# Designing a minibinder for a Streptomyces UbiC-associated domain

A leucine at the very end of the target chain marked this binding site, together with the arginine just before it and a nearby β-strand. The target was a UbiC transcription regulator-associated domain-containing protein from Streptomyces, possibly just one domain of it, and the binder had 70 residues.

Target sequence: MRALIRPDVDWPHDVEVADSSPCRATDELAERLDVEPGTVLQRQVVECLDPGGRSAMLVTSWWPGRRRPHHDYVAEIDVIALDADQAHALGLTVDTAAYRLLRTRIDTAGRPVETADLILPMDRWTIRL

Starting binder: LPPRKVDADVDPDDLPSRLTINGVRYVVPRFLERRPDGTRRVVAYLVPREEPEEHIAALEREYGLRYIPR

Predicted complex (target, then binder):
């Protein structure tokens, strides 16, 4: 049974922070966050756990400075094949099909406050619109 | 592409303001809809990102919807 994707709803179960290391903005992240390339970003990798303790999705988030409130978000959804790191984190085989949802949270002025990659295995998740 | 009404099971408050699926770009306006029983609810549409104001105005005219700005 596959769950519906709710990208801006806080995960209602346990999470495991797999990594919490700052980085510098690549060209792609700089464009998504409307910052200069090389800007220092906070970065967090989270495994969102289902009630059985298994990883249901993988979330990588980036933001400059301190977290700020958001009022809206924009999204882009593609289908990918899991790479080795993603497959390992999700307990799946490499090349398993997943949604990749690029979520960019914005403030009331439309400025980006955080961007994230949500990796959602297609056998557990569906998009319904 | 014609505008598409978002499924009733999806909470309009969970939807992004802009959405791209497999390269197809949408805006996601929300509207107040008056139902036949006189009640009102918030609904959302996927609208092509090109010329969104024209599509929004057409939805308001054709279905009697009232656009809710974000």
């Amino acid at each position: 049974m596959r769950a519906l994707i709710r990208p801006d709803v806080d995960w209602p179960h346990d999470v495991e922070v797999a990594d919490s290391s700052p980085c510098r903005a690549t060209d792609e992240l700089a464009e998504r966050l409307d910052v200069e390339p090389g800007t220092v970003l906070q970065r967090q990798v989270v495994e969102c756990l289902d009630p059985g303790g298994r990883s249901a999705m993988l979330v990588t988030s980036w933001w400059p400075g301190r977290r700020r409130p958001h009022h809206d978000y924009v999204a882009e959804i593609d289908v990918i094949a899991l790479d080795a790191d993603q497959a390992h984190a999700l307990g799946l085989t490499v090349d398993t099909a997943a949604y990749r949802l690029l979520r960019t949270r914005i403030d009331t002025a439309g400025r980006p406050v955080e961007t994230a990659d949500l990796i959602l295995p297609m056998d557990r998740w569906t998009i319904r619109l | 592409l014609p505008p598409r009404k978002v499924d009733a099971d999806v909470d309009p408050d969970d939807l992004p303001s802009r959405l791209t699926i497999n390269g197809v770009r949408y805006v996601v306006p929300r509207f107040l809809e008056r139902r036949p029983d006189g009640t009102r609810r918030v609904v959302a549409y996927l609208v092509p990102r090109e010329e969104p104001e024209e599509h929004i105005a057409a939805l308001e005219r054709e279905y009697g919807l009232r656009y809710i700005p974000r």

All structures and binding outcomes here were computed, not measured.

In the starting model, binder residues 17 to 22 ran alongside target Tyr73 to Ile77, joined by backbone hydrogen bonds. The binder's N-terminal loop met target Arg128 and Leu129. Each variant was built on, and compared with, the best design so far, called the baseline.

## 1. p.Ser17Leu

Binder Ser17 hydrogen-bonded to target Asp72 and to the backbone of Tyr73. In this binder, p.Ser17Leu was predicted to boost binding, and it entered the baseline.

Leucine gave up the hydroxyl's bonds but kept the backbone pairing with Tyr73. The hydroxyl was apparently dispensable, though no new contact explained the gain.

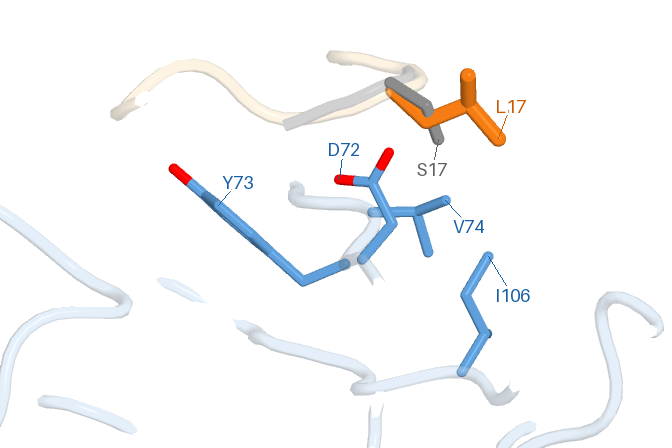
Binder p.Ser17Leu, with the old side chain in gray, the new one in orange, and target Asp72, Tyr73, Val74 and Ile106 in blue. Throughout, dashed lines are the polar contacts of just the one model drawn; the discussion ignores those that don't recur across predictions.

## 2. p.Asp7Gln

In the baseline, binder Asp7 rested against target Arg128. The edit likely disfavored complex formation in the model and was set aside.

Gln7 hydrogen-bonded to Arg128 and to the backbone of target Leu129, which it also leaned against, while binder Asp14 gained contact with target Arg6. Losing a negative charge beside an arginine may have outweighed these additions.

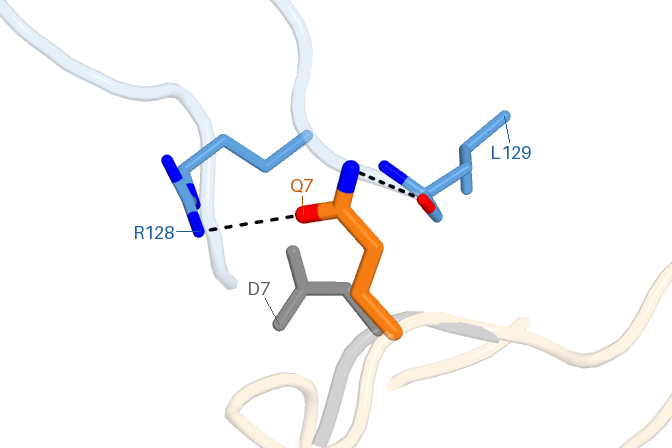
Binder p.Asp7Gln beside target Arg128 and Leu129.

## 3. p.Asp9Glu + p.Pro16Glu + p.Arg18Val + p.Leu46Met

Binder Asp9 formed a salt bridge with target Arg128, and Pro16 lay over target Tyr73, Val74 and Ala75. Binder Arg18 touched Val74 and paired with Ala75's backbone, while Leu46 met target Leu129. With these edits, the predicted association seemed to deteriorate sharply, so the baseline stood.

The binder could not be placed reliably. Trading a rigid proline for a charge on a largely nonpolar patch was a plausible cause, but no edit was tested alone.

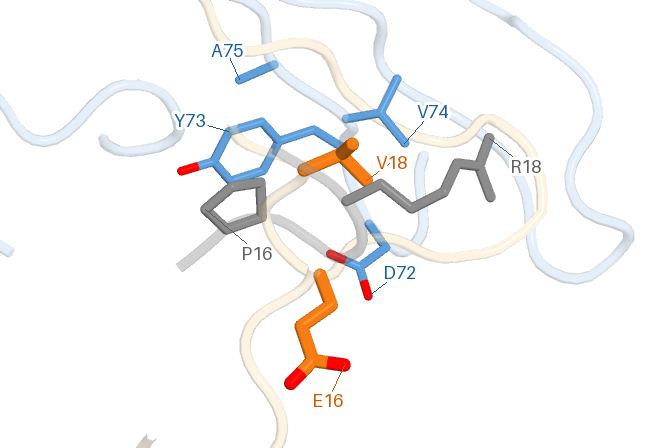
Binder p.Pro16Glu and p.Arg18Val, laid onto the earlier design's pose, near target Asp72, Tyr73, Val74 and Ala75.

## 4. p.Arg4Tyr + p.Asp7Gln + p.Asp13Glu + p.Asn22Gly

Binder Arg4 hydrogen-bonded to the backbone of target Leu129, and Asp7 rested against target Arg128. Binder Asn22 grazed target Ile77, and Asp13 had no lasting contact. Computed against the baseline, the outcome was positive for binding, and all four edits were carried forward.

Tyr4 kept the hydrogen bond and added packing against Leu129, which binder Val10 now touched too. Gln7 made the same contacts as in variant 2, while Glu13 and Gly22 added none. Enclosing Leu129 more fully may have helped, but no single edit could be credited, and Gln7 alone had been unfavorable.

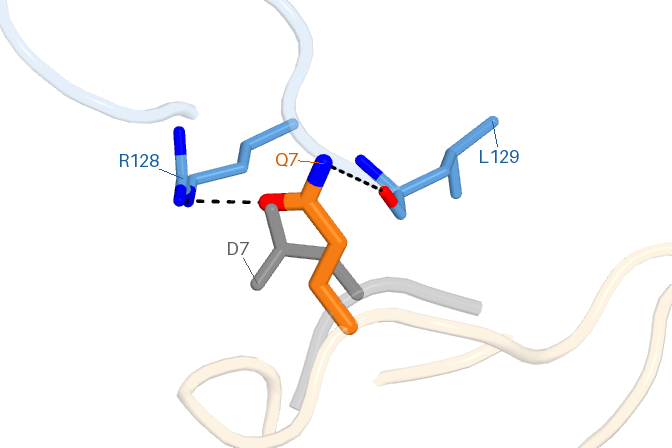
Binder p.Asp7Gln with target Arg128 and Leu129.

## 5. p.Asp14Phe

Binder Asp14 formed a salt bridge with target Arg6 and a backbone hydrogen bond to target Tyr73. This edit did not appreciably alter predicted binding and was not kept.

Phe14 retained the backbone bond and lay against target Arg6 and Val9, while binder Asp9 lost its packing with target Arg128. Nonpolar contact may have roughly compensated for the missing salt bridge.

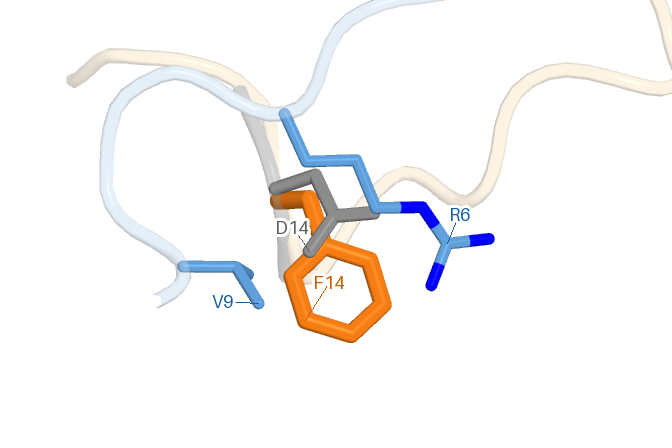
Binder p.Asp14Phe near target Arg6 and Val9.

## 6. p.Ala8Asp

Binder Ala8 sat in the N-terminal loop without consistently touching the target. By the prediction, p.Ala8Asp likely favored complex formation, and it joined the baseline.

Asp8 made no steady contact either, but binder Ile21 now reached target Ile127. The benefit was presumably indirect, perhaps through the loop's shape or extra negative charge in the region of target Arg128.

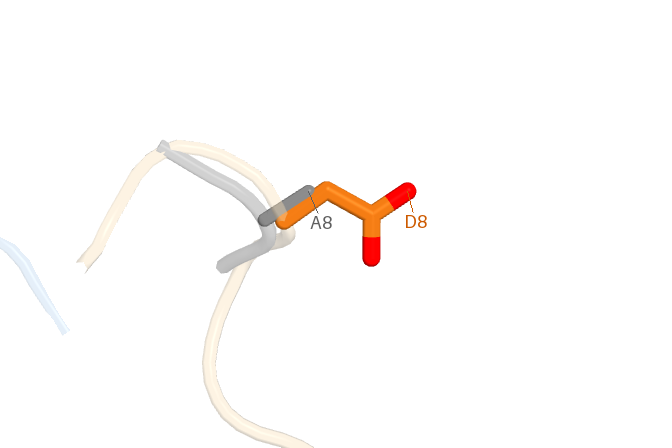
Binder p.Ala8Asp, with no target residue close enough to be drawn.

## 7. p.Tyr63Gly

Binder Tyr63 belonged to the helix and had no regular contact with the target. With p.Tyr63Gly, the modelled association seemed to hold, and the baseline was unchanged.

Gly63 also stayed off the interface, which probably explained the indifference. Glycine often destabilizes helices, however, and this outcome did not establish that the fold would be equally stable.

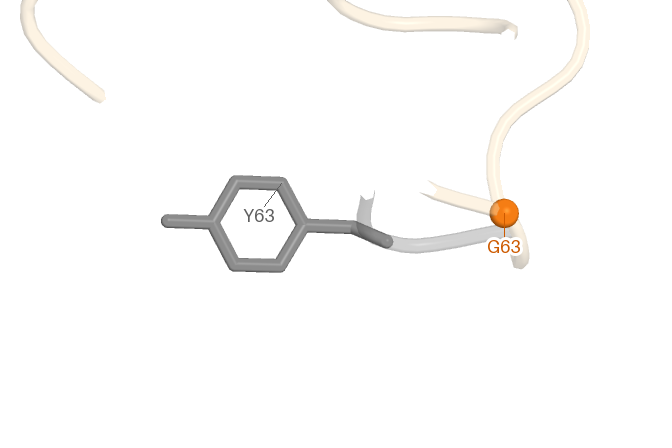
Binder p.Tyr63Gly, with no target residue near enough to show.

## 8. p.Arg18Glu

Binder Arg18, in the pairing strand, lay against target Val74 and bonded to the backbone of Ala75. The computed outcome of reversing its charge was negative for binding, so arginine stayed.

Glu18 preserved both contacts, but binder Ile21 lost target Ile77 and Ile127. An acid may have been unwelcome along a target strand already carrying Asp72 and Glu76.

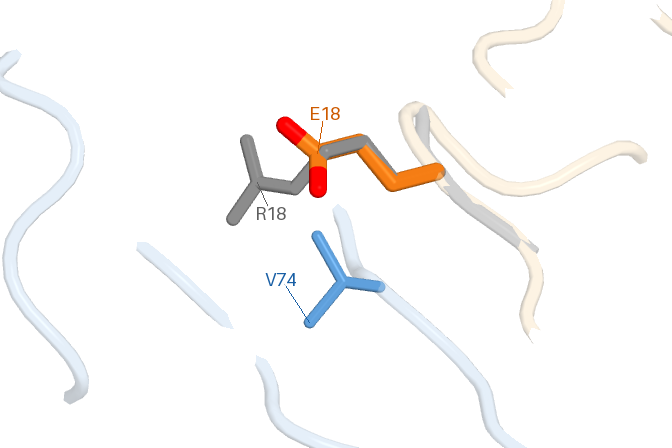
Binder p.Arg18Glu beside target Val74.

## 9. p.Leu46Phe

Binder Leu46, in another strand, by now only brushed target Leu129. In this binder, p.Leu46Phe greatly reduced predicted binding and was discarded.

Phe46 pressed against Leu129, but binder Leu19 lost that residue, and binder Asp9 and Val10 lost their packing with target Arg128. The larger ring probably nudged the target's tail away from its other partners.

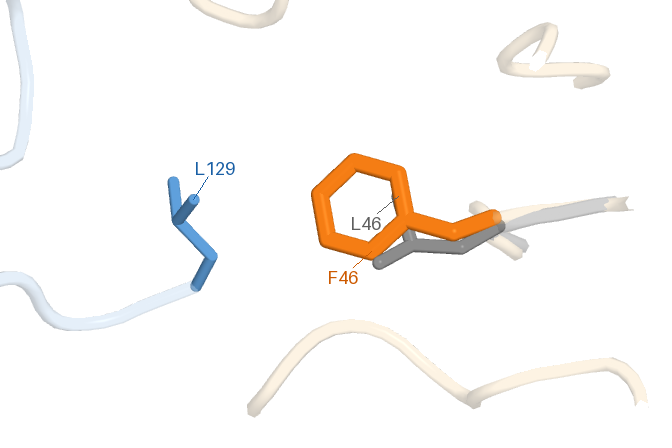
Binder p.Leu46Phe next to target Leu129.

## 10. p.Gln7Arg + p.Asp9Gly + p.Asp14Ser + p.Leu19Val

Binder Gln7 hydrogen-bonded to target Arg128 and Leu129, while Asp9 and Asp14 formed salt bridges with target Arg128 and Arg6, respectively. Binder Leu19 touched target Ala75, Ile77 and Leu129. In the model, this combination likely disfavored complex formation by a wide margin, and it was dropped.

Both salt bridges vanished, Arg7 put a positive charge near Arg128, and the shorter Val19 reached only Ala75. Binder Tyr4 and Val10 also lost contacts with the tail, although Leu46 gained one. Repulsion and poorer packing probably both contributed, in unknown shares.

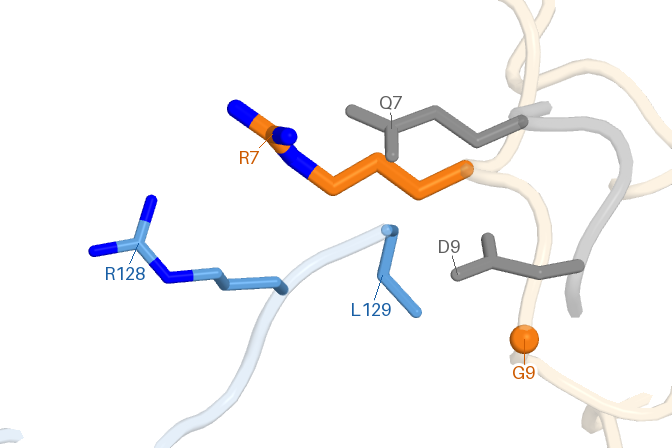
Binder p.Gln7Arg and p.Asp9Gly by target Arg128 and Leu129.

## 11. p.Ile68Val

Binder Ile68, in the last strand, made no persistent contact with the target. With p.Ile68Val, the predicted association seemed to hold steady, and the edit was not adopted.

Val68 remained off the interface. Both residues are β-branched and suit strands, so little disturbance was to be expected.

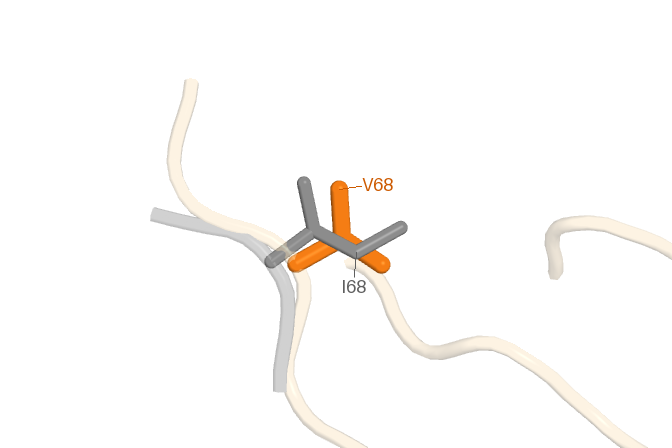
Binder p.Ile68Val, with no target residue within drawing range.

## 12. p.Leu15Thr

Binder Leu15, in the loop before the pairing strand, lightly touched target Asp72, Tyr73 and Leu129. Computed against the baseline, p.Leu15Thr was negative for binding and was left out.

Thr15 no longer reached Leu129. Binder Gln7 lost its bond to that residue's backbone, and Ile21 lost target Ile77 and Ile127. Leucine may have been a supporting spacer that the smaller, more polar threonine could not replace.

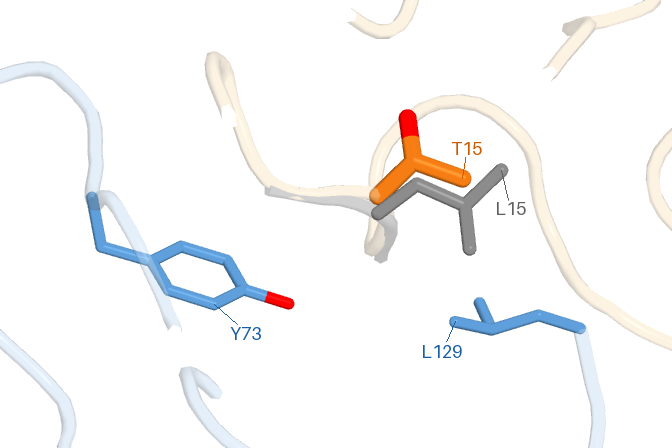
Binder p.Leu15Thr near target Tyr73 and Leu129.

## 13. p.Leu15Phe

The same binder leucine, with its glancing contacts to target Asp72, Tyr73 and Leu129, became aromatic. This edit was predicted to reduce binding severely, so Leu15 remained.

Phe15 settled against Leu129, and binder Gly22 gained a backbone bond with target Ile77. However, binder Val6 and Leu19 lost Leu129, and Ile21 lost Ile77. Together with the threonine result, this suggested a space fitted to leucine's size and shape.

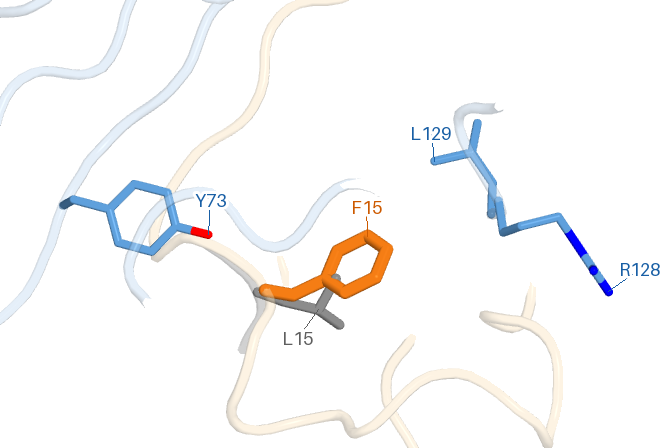
Binder p.Leu15Phe with target Tyr73, Arg128 and Leu129.

## 14. p.Arg70His

Arg70, the binder's last residue, formed a salt bridge with target Asp72. The calculation indicated that p.Arg70His likely disfavored complex formation, and it was not retained.

Histidine, shorter and mostly neutral, kept no hold on the target. Binder Asp9 and Ile21 also lost packing, though Asp14 gained some with target Arg6. The salt bridge may have steadied the whole pose.

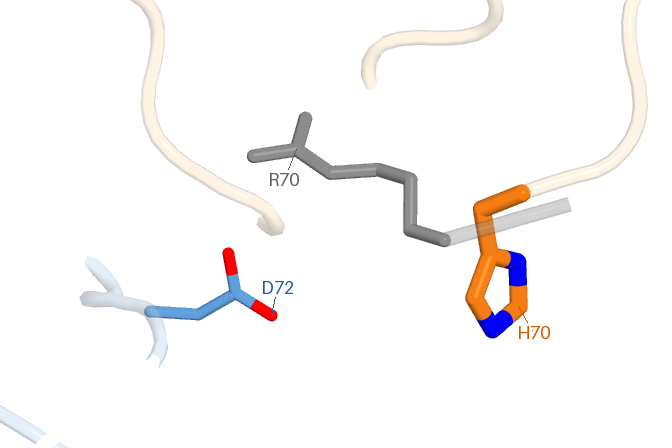
Binder p.Arg70His and target Asp72.

## 15. p.Gln7Lys + p.Leu19Met + p.Thr20Val + p.Ile21Tyr

Binder Gln7 bonded to target Arg128 and Leu129, and Leu19 spanned target Ala75, Ile77 and Leu129. Binder Thr20 paired with the backbones of Ala75 and Ile77 and touched target Glu76, while Ile21 met Ile77 and target Ile127. With these edits, the modelled association seemed to deteriorate badly, and none was kept.

Lys7 still touched the tail but made no hydrogen bonds, and Met19 retained only Ala75. Val20 preserved threonine's contacts, and Tyr21 added Leu129. As in variant 10, a cation at position 7 and lost reach at 19 were suspects, although neither was isolated.

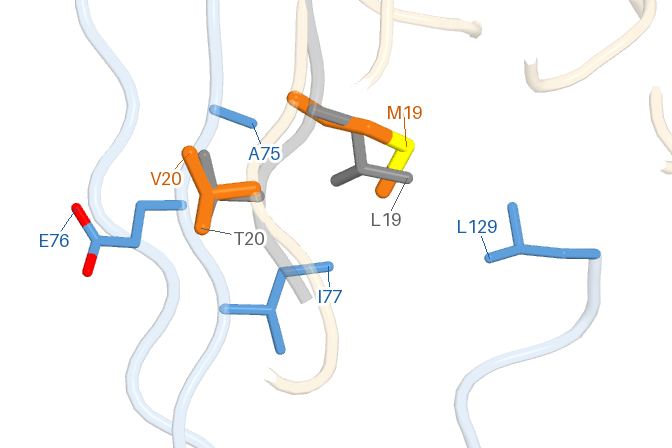
Binder p.Thr20Val and p.Leu19Met near target Ala75, Glu76, Ile77 and Leu129.

## 16. p.Gln7Trp

Binder Gln7 linked the side chain of target Arg128 to the backbone of Leu129 through hydrogen bonds. The computed outcome for p.Gln7Trp was negative for binding, so glutamine stayed.

Trp7 lay against both residues and kept the bond to Leu129, but not the one to Arg128. Binder Ile21 again lost target Ile77 and Ile127. The bulky ring, which lacks glutamine's hydrogen-bond acceptor, probably suited this spot less well.

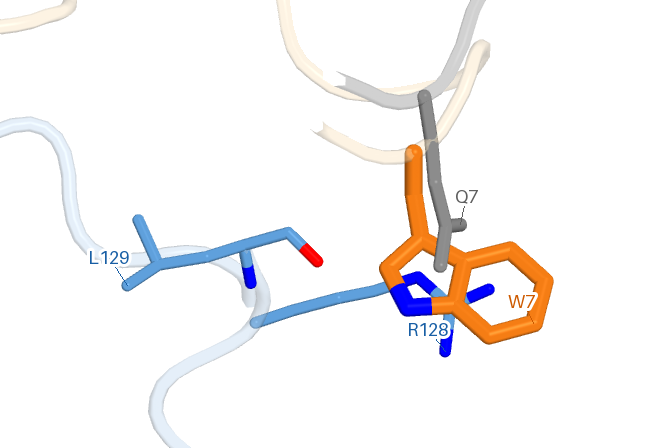
Binder p.Gln7Trp beside target Arg128 and Leu129.

## 17. p.Asp9Tyr + p.Thr20Trp + p.Ile21Tyr + p.Gly22Phe

Binder Asp9 formed a salt bridge with target Arg128. Binder Thr20 paired with the target strand, Ile21 touched target Ile77 and Ile127, and Gly22 skimmed Ile77. In this binder, the four aromatic edits drastically reduced predicted binding and were rejected.

No trustworthy arrangement of the complex emerged. Crowding along the strand and removal of the acid were both plausible causes, but could not be separated.

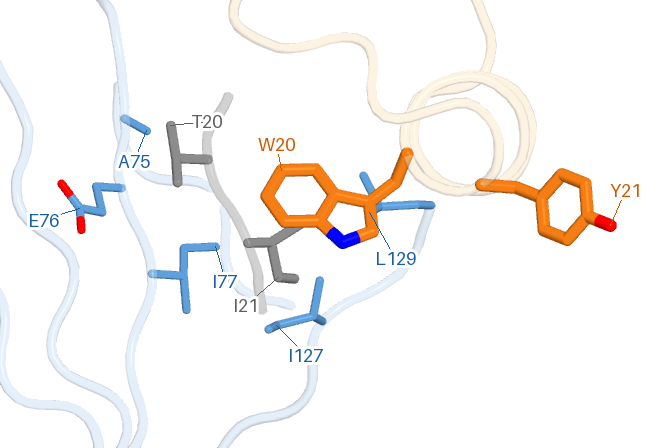
Binder p.Thr20Trp and p.Ile21Tyr, laid onto the earlier design's pose, with target Ala75, Glu76, Ile77, Ile127 and Leu129.

## What the predictions favored

The best design was variant 6, carrying p.Arg4Tyr + p.Asp7Gln + p.Ala8Asp + p.Asp13Glu + p.Ser17Leu + p.Asn22Gly. It was predicted to bind far better than the starting binder, with a confidently modelled interface.

Final binder: LPPYKVQDDVDPEDLPLRLTIGGVRYVVPRFLERRPDGTRRVVAYLVPREEPEEHIAALEREYGLRYIPR

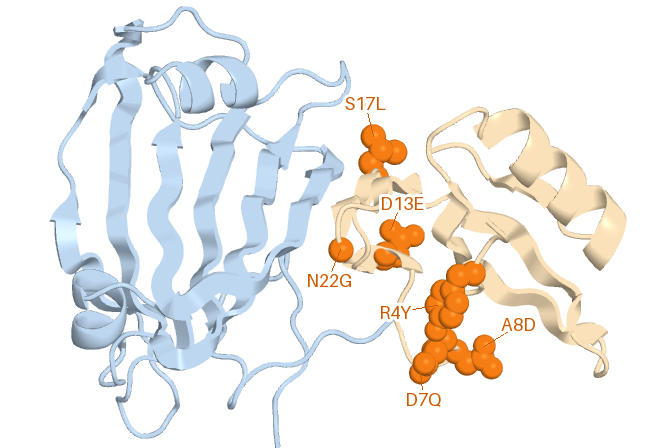
The final complex, with the target in pale blue, the binder in pale orange, and side chains that differ from the start as orange spheres.

The predictions favored a binder that paired with the target strand from Tyr73 to Ile77 while cradling the target's tail. Binder positions 17, 18 and 20 supplied the backbone pairing, with leucine preferred to serine at 17 and arginine to glutamate at 18. Pro16, Leu19 and Ile21 provided nonpolar cover, and Ile21's contacts faded in several less favorable variants.

Around target Leu129, the favored design placed binder Tyr4, Val6, Val10 and Leu19, backed by leucines at 15 and 46. Target Arg128 was met by an acid at binder position 9 and a hydrogen-bonding glutamine at 7, although glutamine was part of a gain only alongside other edits. Aspartate was preferred to alanine at binder position 8, and target Asp72 favored arginine at 70. Binder positions 14, 63 and 68 tolerated their single edits.

The predictions argued against aromatic bulk at binder positions 7, 15 and 46, a small polar residue at 15, and loss of the cation at 70. Less certainly, since these came only in combinations, they discouraged positive charge at 7 and replacement of Asp9, Pro16 or Leu19.